Editing a nanobody against an SRPBCC domain protein

The target is an SRPBCC domain-containing protein from Mucilaginibacter: MKIVPIIKQIEIAAPADKVWRALFNNELNRQWLSIFSAGTYAETDWSTGSNVLFVDGANDGIIGHIVTNNPHTEMVIKYDGFIYKGVQDVSSEQAQAYKGSHEVYKLTDKGGSTVLDISAAMGEDYLELMLVAWDEALAKIKSLAEGLN

The starting nanobody, numbered sequentially along its chain: QVQLVESGGGLVQAGGSLTLSCVASGRISPIGIVGWFRQAPGKEREFVAAIRVLSNTTNYADSVKGRFTISRDDAKNTVYLQMNSLKPEETAVYYCAAFENLFLLEMGKKSLYWGQGTQVTVSS

Folding the sequences together gives this model.
């Protein structure tokens, strides 16, 4: 299975601190994570070095750890494997193919607006479906950030 | 727990049209994406089109843009693929598929539900 990057950019009419809240505040974060699977949330304290699980109501998802947390500027998550029905998989061929791939969020403040750059990794067979999901997630992130006071 | 059944395939002349249907039994996830894929003999399965069920946001493979239209009828729990101006190289088995957990796409096909496929043959 070949792993390919997903690279997207969106301009959000909100300052970087509000975009950061839309991305990583637990209540807001789960609203756009639900684009990928109903009820998905992040199990983490977001601290550099901490584990993160992105899991849905069936206990399916992704395992990683926080590499970088520079508030309002950059979040980098490194993939470690998968969780399927609550059982972690960090050693299978599928998990090893994703291990070391990064999920990156970069915020560039443009004086009242923010450019958000994202990078994620995906197996090429289903890239188009994930590209659609990321477009919807980014639109939701934008709506959330622009709706904050 | 989701069963997908494709229909509407058949033989058509080049330049002709077909409409494929994908009927779901059970619940498609509220965040679900339904996609159409195709596989020609001796080829890998390739993406054709997708629709996000709740928002009706669509995406198409470049090779079919402007000729194919994906749509849905929520009351019938059905997704359609309208295929116009068909080309002989589009002869394939067409599959619909649904995702409940897009994170598992990185692990392959574990959360992807597939139909059994419907044959489309485009004669020159």
């Amino acid at each position: 299975m070949k792993i390919v990057p997903i690279i997207k950019q969106i301009e959000i009419a909100a300052p970087a601190d509000k975009v950061w809240r839309a991305l990583f505040n637990n209540e807001l974060n789960r609203q756009w994570l639900s684009i990928f699977s109903a009820g998905t949330y992040a199990e983490t304290d977001w601290s550099t070095g901490s584990n993160v699980l992105f899991v849905d109501g069936a206990n399916d998802g992704i395992i990683g750890h926080i590499v970088t947390n520079n508030p309002h500027t950059e979040m980098v998550i490194k993939y470690d494997g998968f969780i399927y029905k609550g059982v972690q998989d960090v050693s299978s061929e599928q998990a090893q193919a994703y291990k070391g791939s990064h999920e990156v969020y970069k915020l560039t403040d443009k004086g009242g607006s923010t450019v958000l750059d994202i990078s994620a990794a995906m197996g090429e067979d289903y890239l188009e479906l994930m590209l659609v999901a990321w477009d919807e997630a980014l639109a939701k992130i934008k709506s959330l950030a622009e709706g904050l006071n | 727990q989701v069963q997908l059944v494709e229909s509407g395939g058949g033989l058509v002349q080049a330049g002709g049209s077909l409409t494929l249907s994908c009927v779901a039994s059970g619940r498609i996830s509220p965040i679900g994406i339904v996609g159409w894929f195709r596989q020609a003999p001796g080829k890998e399965r390739e993406f054709v089109a997708a629709i996000r069920v709740l928002s009706n946001t669509t995406n198409y493979a470049d090779s079919v843009k402007g000729r194919f239209t994906i749509s849905r009828d929520d009351a019938k729990n059905t997704v359609y693929l309208q295929m116009n101006s068909l080309k002989p190289e589009e002869t394939a088995v067409y599959y619909c598929a649904a995702f409940e957990n897009l994170f598992l796409l990185e692990m392959g096909k574990k959360s992807l539900y597939w139909g059994q496929g419907t044959q489309v043959t485009v004669s020159s």

All structures and binding effects here are predicted by computer, and none has been measured.

Trial 1. The edit is E100T, in the binder's CDR3, and predicted binding is essentially unchanged. E100 hydrogen-bonds to target S37 through its backbone, and threonine makes the same bond. That bond needs no particular side chain, which probably explains why the negative charge is dispensable. The starting design remains the reference, against which the next trial is compared.

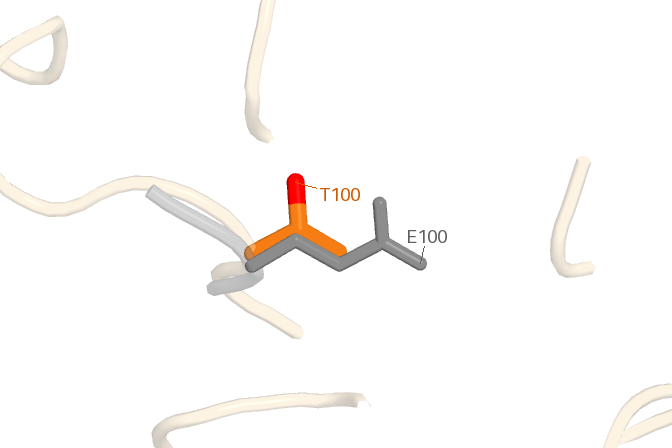
E100T has no target residue near enough to draw; close-ups show the old side chain in gray, the new in orange and target residues in blue. These views use one predicted model apiece and draw its polar contacts as dashes; the description keeps to bonds found in a majority of the models.

Trial 2. R52L in CDR2 comes with E106T in CDR3, and predicted binding is improved. Leucine gives up arginine's salt bridge to target E136, but still touches that residue and adds a nonpolar contact with V132. Threonine keeps the glutamate's contacts with target F82, Y98 and M122, and adds M1. Both edits remove a charge beside hydrophobic surface, a plausible benefit, though we cannot divide the credit. Both enter the reference.

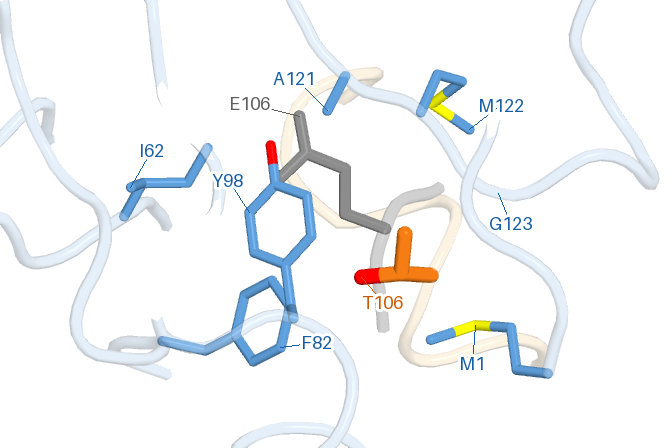
E106T is shown with target M1, I62, F82, Y98, A121, M122 and G123.

Trial 3. With L102S and K110M, both in CDR3, predicted binding is greatly reduced. In the reference, L102 pairs its backbone with target F36 and rests against F36 and M130, while K110 lies against target Y84. The variant cannot be placed reliably, so we can reason only from the old contacts. Small, polar serine would leave a hydrophobic spot underfilled, although K110M may contribute too. Neither edit is kept.

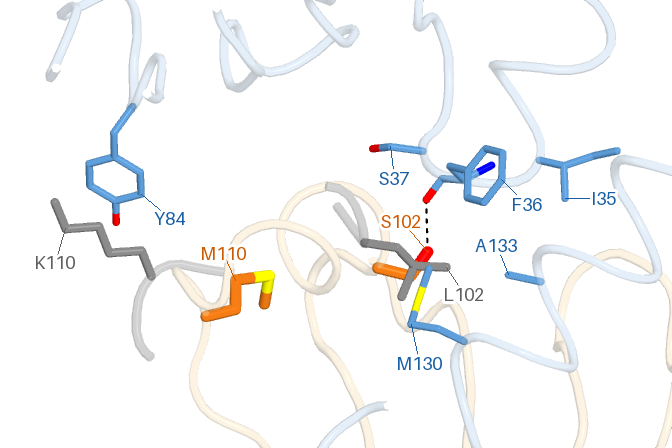
L102S and K110M appear with target I35, F36, S37, Y84, M130 and A133.

Trial 4. Next come T57I in CDR2 and F99Y and L105R in CDR3. Predicted binding is sharply reduced, and the arrangement of the complex becomes uncertain. Isoleucine cannot make T57's hydrogen bond to target E136. Tyrosine adds a hydroxyl where F99 meets target Y126 and L129, and arginine brings a charge where L105 meets M122 and Y126. That charge may be costly, but the effects cannot be separated. The reference stands.

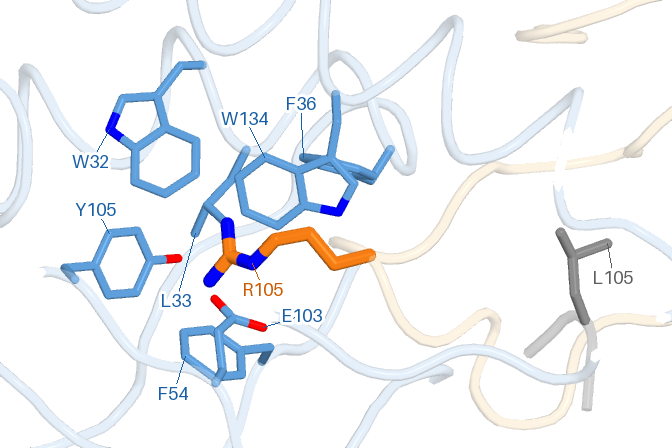
L105R, overlaid on the earlier design's pose, is drawn with target W32, L33, F36, F54, E103, Y105 and W134.

Trial 5. I33D in CDR1, S55P in CDR2 and T106Y in CDR3 leave predicted binding much reduced. No dependable model of the complex emerges, and each edit offers a possible reason. Aspartate puts a charge where I33 touches target L129. Proline lacks the hydroxyl of S55, which hydrogen-bonds to target E136. Tyrosine may be too large for T106's place among target M1, F82, Y98 and M122. All three are dropped.

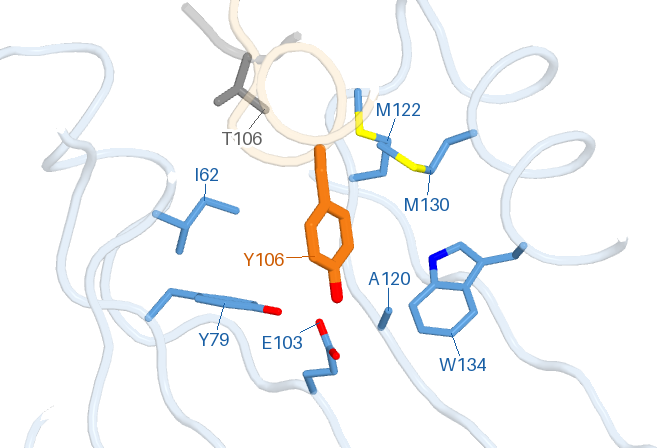
T106Y is superimposed on the earlier design's pose, among target I62, Y79, E103, A120, M122, M130 and W134.

Trial 6. The edits are E100R, N101T and L105E, all in CDR3, and predicted binding is reduced. N101 hydrogen-bonds to target S37, D56 and the backbone of D60, a network that the shorter threonine may not reach. Glutamate puts a charge into L105's hydrophobic surroundings. Position 100 tolerated threonine, but that says little about arginine. With the variant's placement in doubt, these remain inferences, and we keep the reference.

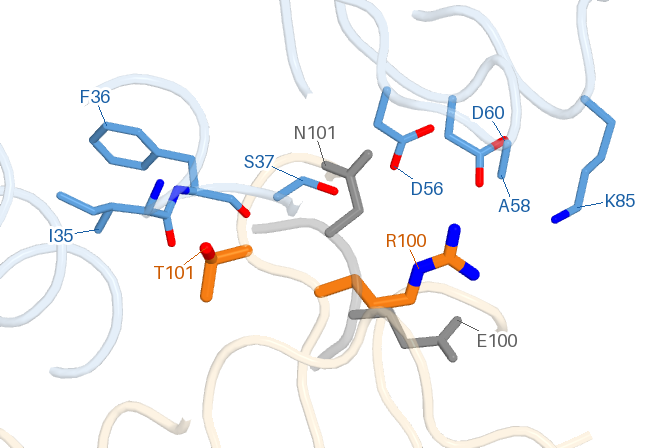
N101T and E100R, set on the earlier design's pose, are shown with target I35, F36, S37, D56, A58, D60 and K85.

Trial 7. Under the single CDR3 edit L104V, predicted binding is reduced. Leucine spans target D60, G61, F82 and Y84, whereas the valine variant has no trustworthy bound structure. Valine is also hydrophobic, but it is shorter and branches nearer the backbone, so reach and shape seem to matter here. Leucine stays.

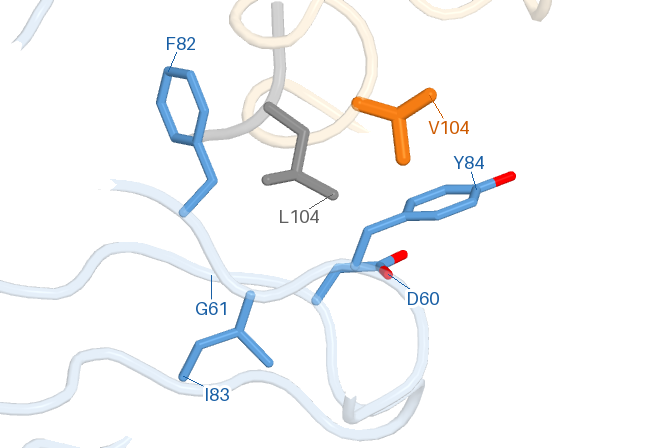
L104V is pictured beside target D60, G61, F82, I83 and Y84.

Trial 8. L112E, late in CDR3, leaves predicted binding about the same. Leucine leans on target Y126, and glutamate keeps that contact while adding a hydrogen bond to it. Elsewhere, binder F103 and M107 gain contacts while L105 and K110 lose some. The cost of taking glutamate partly out of water may offset its new bond. The edit is not carried forward.

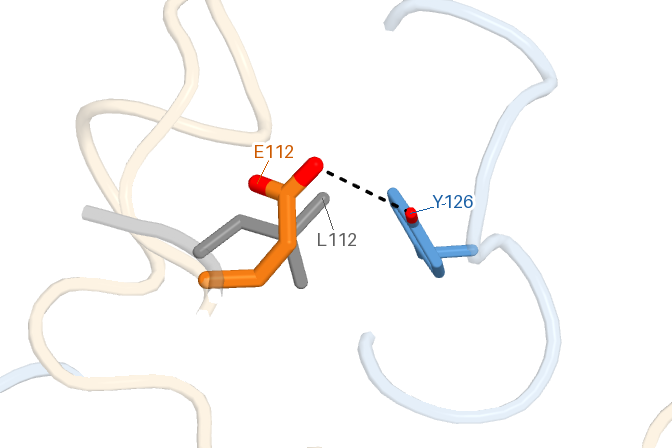
L112E is shown next to target Y126.

Trial 9. For S55V in CDR2 with L105I and K110S in CDR3, predicted binding is reduced, and how the variant sits is unclear. Valine cannot supply S55's hydrogen bond to target E136. Isoleucine changes the shape presented to target M122 and Y126, and serine lacks the long chain that K110 lays against Y84. Any of these could matter, and none is kept.

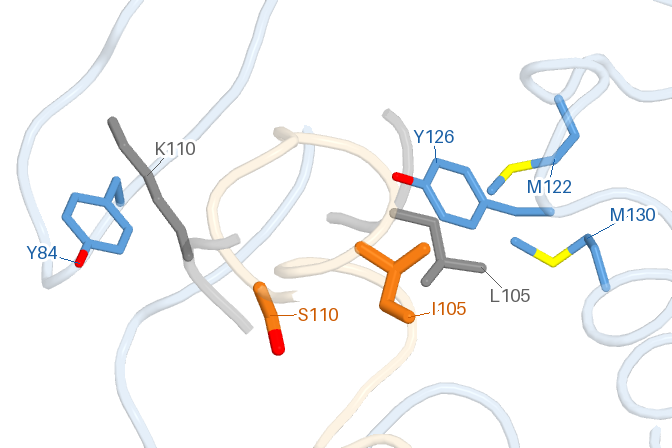
L105I and K110S are drawn with target Y84, M122, Y126 and M130.

Trial 10. Here CDR3 receives L102I, F103H and K110R. Predicted binding is reduced, with no reliable placement on the target. F103 nestles against target F36, S37, T40 and I62, where a smaller, more polar histidine may fit less well. Isoleucine moves the branch point at 102, beside the backbone pairing with F36, and arginine enlarges the charged tip near Y84. Chemically similar replacements can evidently be costly together. The reference holds.

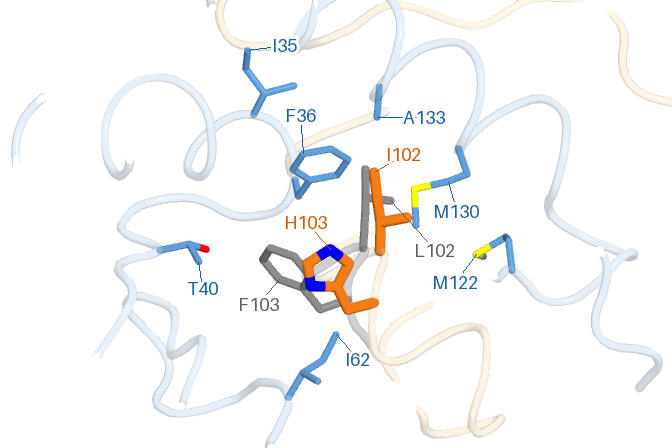
F103H and L102I appear among target I35, F36, T40, I62, M122, M130 and A133.

Trial 11. We edit one CDR3 residue, F99T, and predicted binding is improved. Phenylalanine touches target Y126 and L129, while threonine makes no consistent contact. Other binder residues gain some, including I33 with target V132 and K109 with Y84, but N101 loses its bond to the backbone of D60. The contacts do not clearly explain the improvement; perhaps a smaller side chain lets the loops settle better. F99T joins the reference.

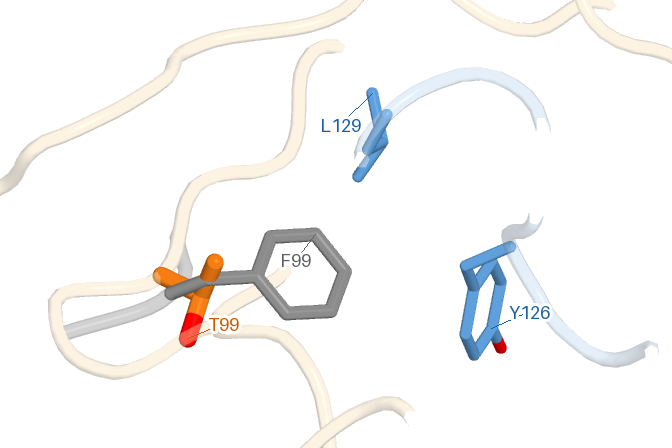
F99T is displayed with target Y126 and L129.

Trial 12. With G35R in CDR1, S55T in CDR2 and K110F in CDR3, predicted binding is strongly reduced, and the binder's position is uncertain. G35 only grazes target L129, but there may be no room there for a long, charged arginine. Threonine retains a hydroxyl that could bond to target E136 while adding a methyl group, and phenylalanine puts a rigid ring beside Y84. The cause is unresolved, and all three are discarded.

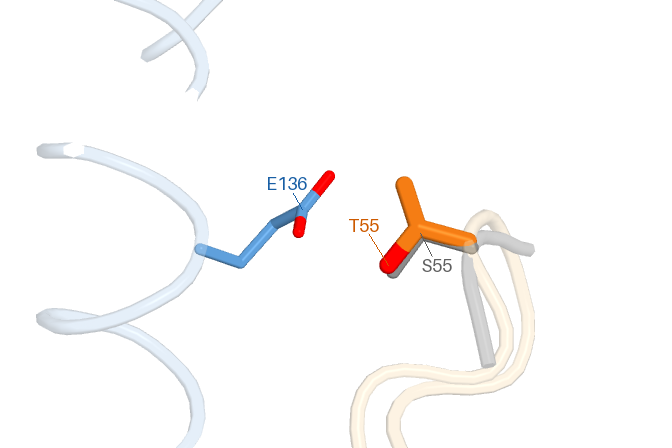
S55T, placed on the earlier design's pose, is shown with target E136.

Trial 13. G32R in CDR1, T57A in CDR2 and M107L in CDR3 are tried together, and predicted binding is greatly improved. Where glycine made no lasting contact, arginine hydrogen-bonds to the backbone of target S34 and touches A38. Alanine gives up T57's hydrogen bond and only brushes target V132 and E136, so that bond appears dispensable. Leucine sits against target F82 and Y84, where methionine met I62, F82 and Y98. Binder N59 also gains a bond to the backbone of target E128. The credit belongs to the set, and all three enter the reference.

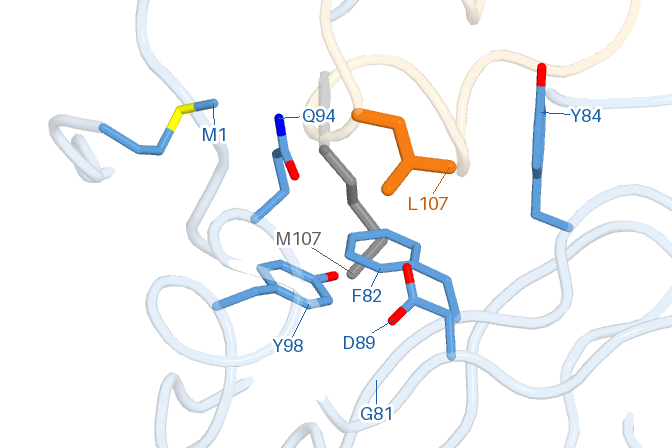
M107L is drawn with target M1, G81, F82, Y84, D89, Q94 and Y98.

Trial 14. L54T in CDR2 is paired with L107N in CDR3, and predicted binding is greatly reduced. Position 54 has no persistent target contact before or after. Asparagine at 107 keeps target F82 but loses Y84, and binder L105 loses M122 and L129. A new salt bridge from binder K109 to target D89 does not compensate. A polar amide on an aromatic patch is the likelier cause, though L54T could act indirectly. Neither is kept.

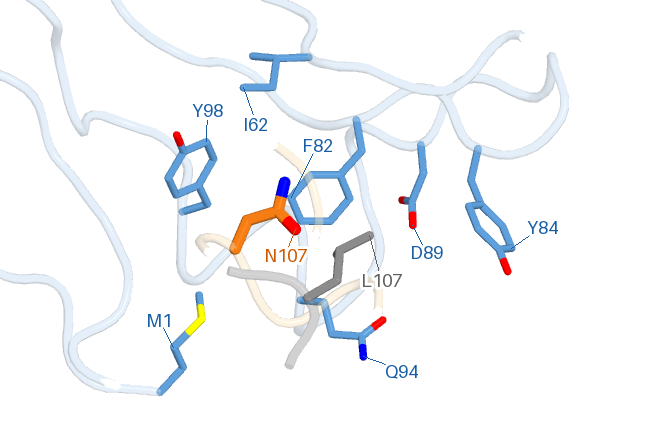
L107N is seen with target M1, I62, F82, Y84, D89, Q94 and Y98.

Trial 15. The edits are I33L in CDR1 and N101Y and T106S in CDR3; predicted binding is much reduced. Leucine at 33 still touches target L129. Tyrosine at 101 touches only A58, losing asparagine's hydrogen bonds to S37, D56 and D60. Serine at 106 still bonds to target G123 but trades F82 and Y98 for M122 and M130. Binder R32 and E100 also lose their bonds to S34 and S37. The lost network around 101 is a likely cause, though not isolated. The reference stays.

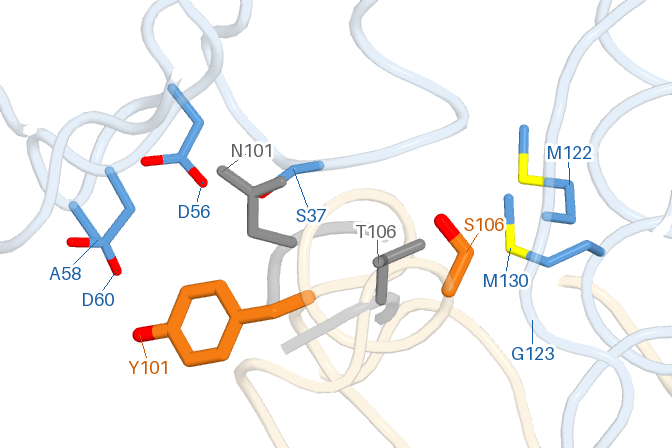
T106S and N101Y are shown with target S37, D56, A58, D60, M122, G123 and M130.

The best design is therefore that of trial 13, carrying G32R, R52L, T57A, F99T, E106T and M107L. Its interface is confidently modelled, and its predicted binding is greatly improved over the start.

The final sequence is: QVQLVESGGGLVQAGGSLTLSCVASGRISPIRIVGWFRQAPGKEREFVAAILVLSNATNYADSVKGRFTISRDDAKNTVYLQMNSLKPEETAVYYCAATENLFLLTLGKKSLYWGQGTQVTVSS

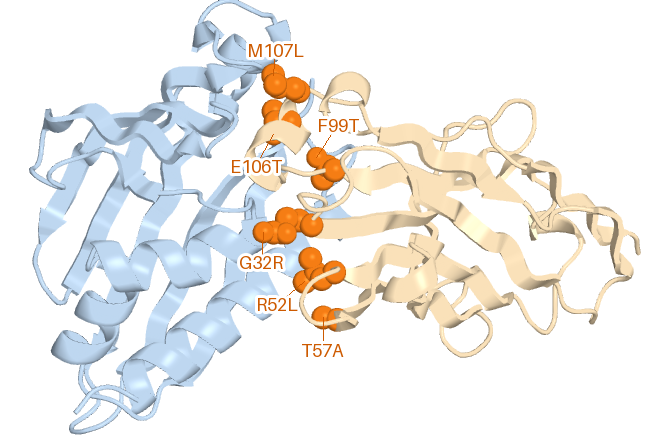
The whole final complex shows the target in pale blue, the binder in pale orange and the side chains that differ from the start as orange spheres.

So what does this target want? The predictions favor a largely hydrophobic CDR3 held by precise hydrogen bonds. Binder N101 offers a compact amide to target S37, D56 and D60. L102 and F103 cover target F36, L104 and L107 meet Y84, L105 meets M122 and Y126, and a small, neutral T106 fits by F82 and Y98. Around this core, the favored binder has R32 reaching target S34, a nonpolar residue at 33 against L129, L52 against V132, S55 bonding to E136, and small residues at 57 and 99. Positions 100 and 112 show some tolerance.

The predictions disfavor shortening L104 and, less certainly because those edits came in groups, replacing N101, adding polarity at 102, 103 or 107, charge at 33 or 105, or bulk at 35 or 106. An extra salt bridge or hydrogen bond is no guarantee of better predicted binding.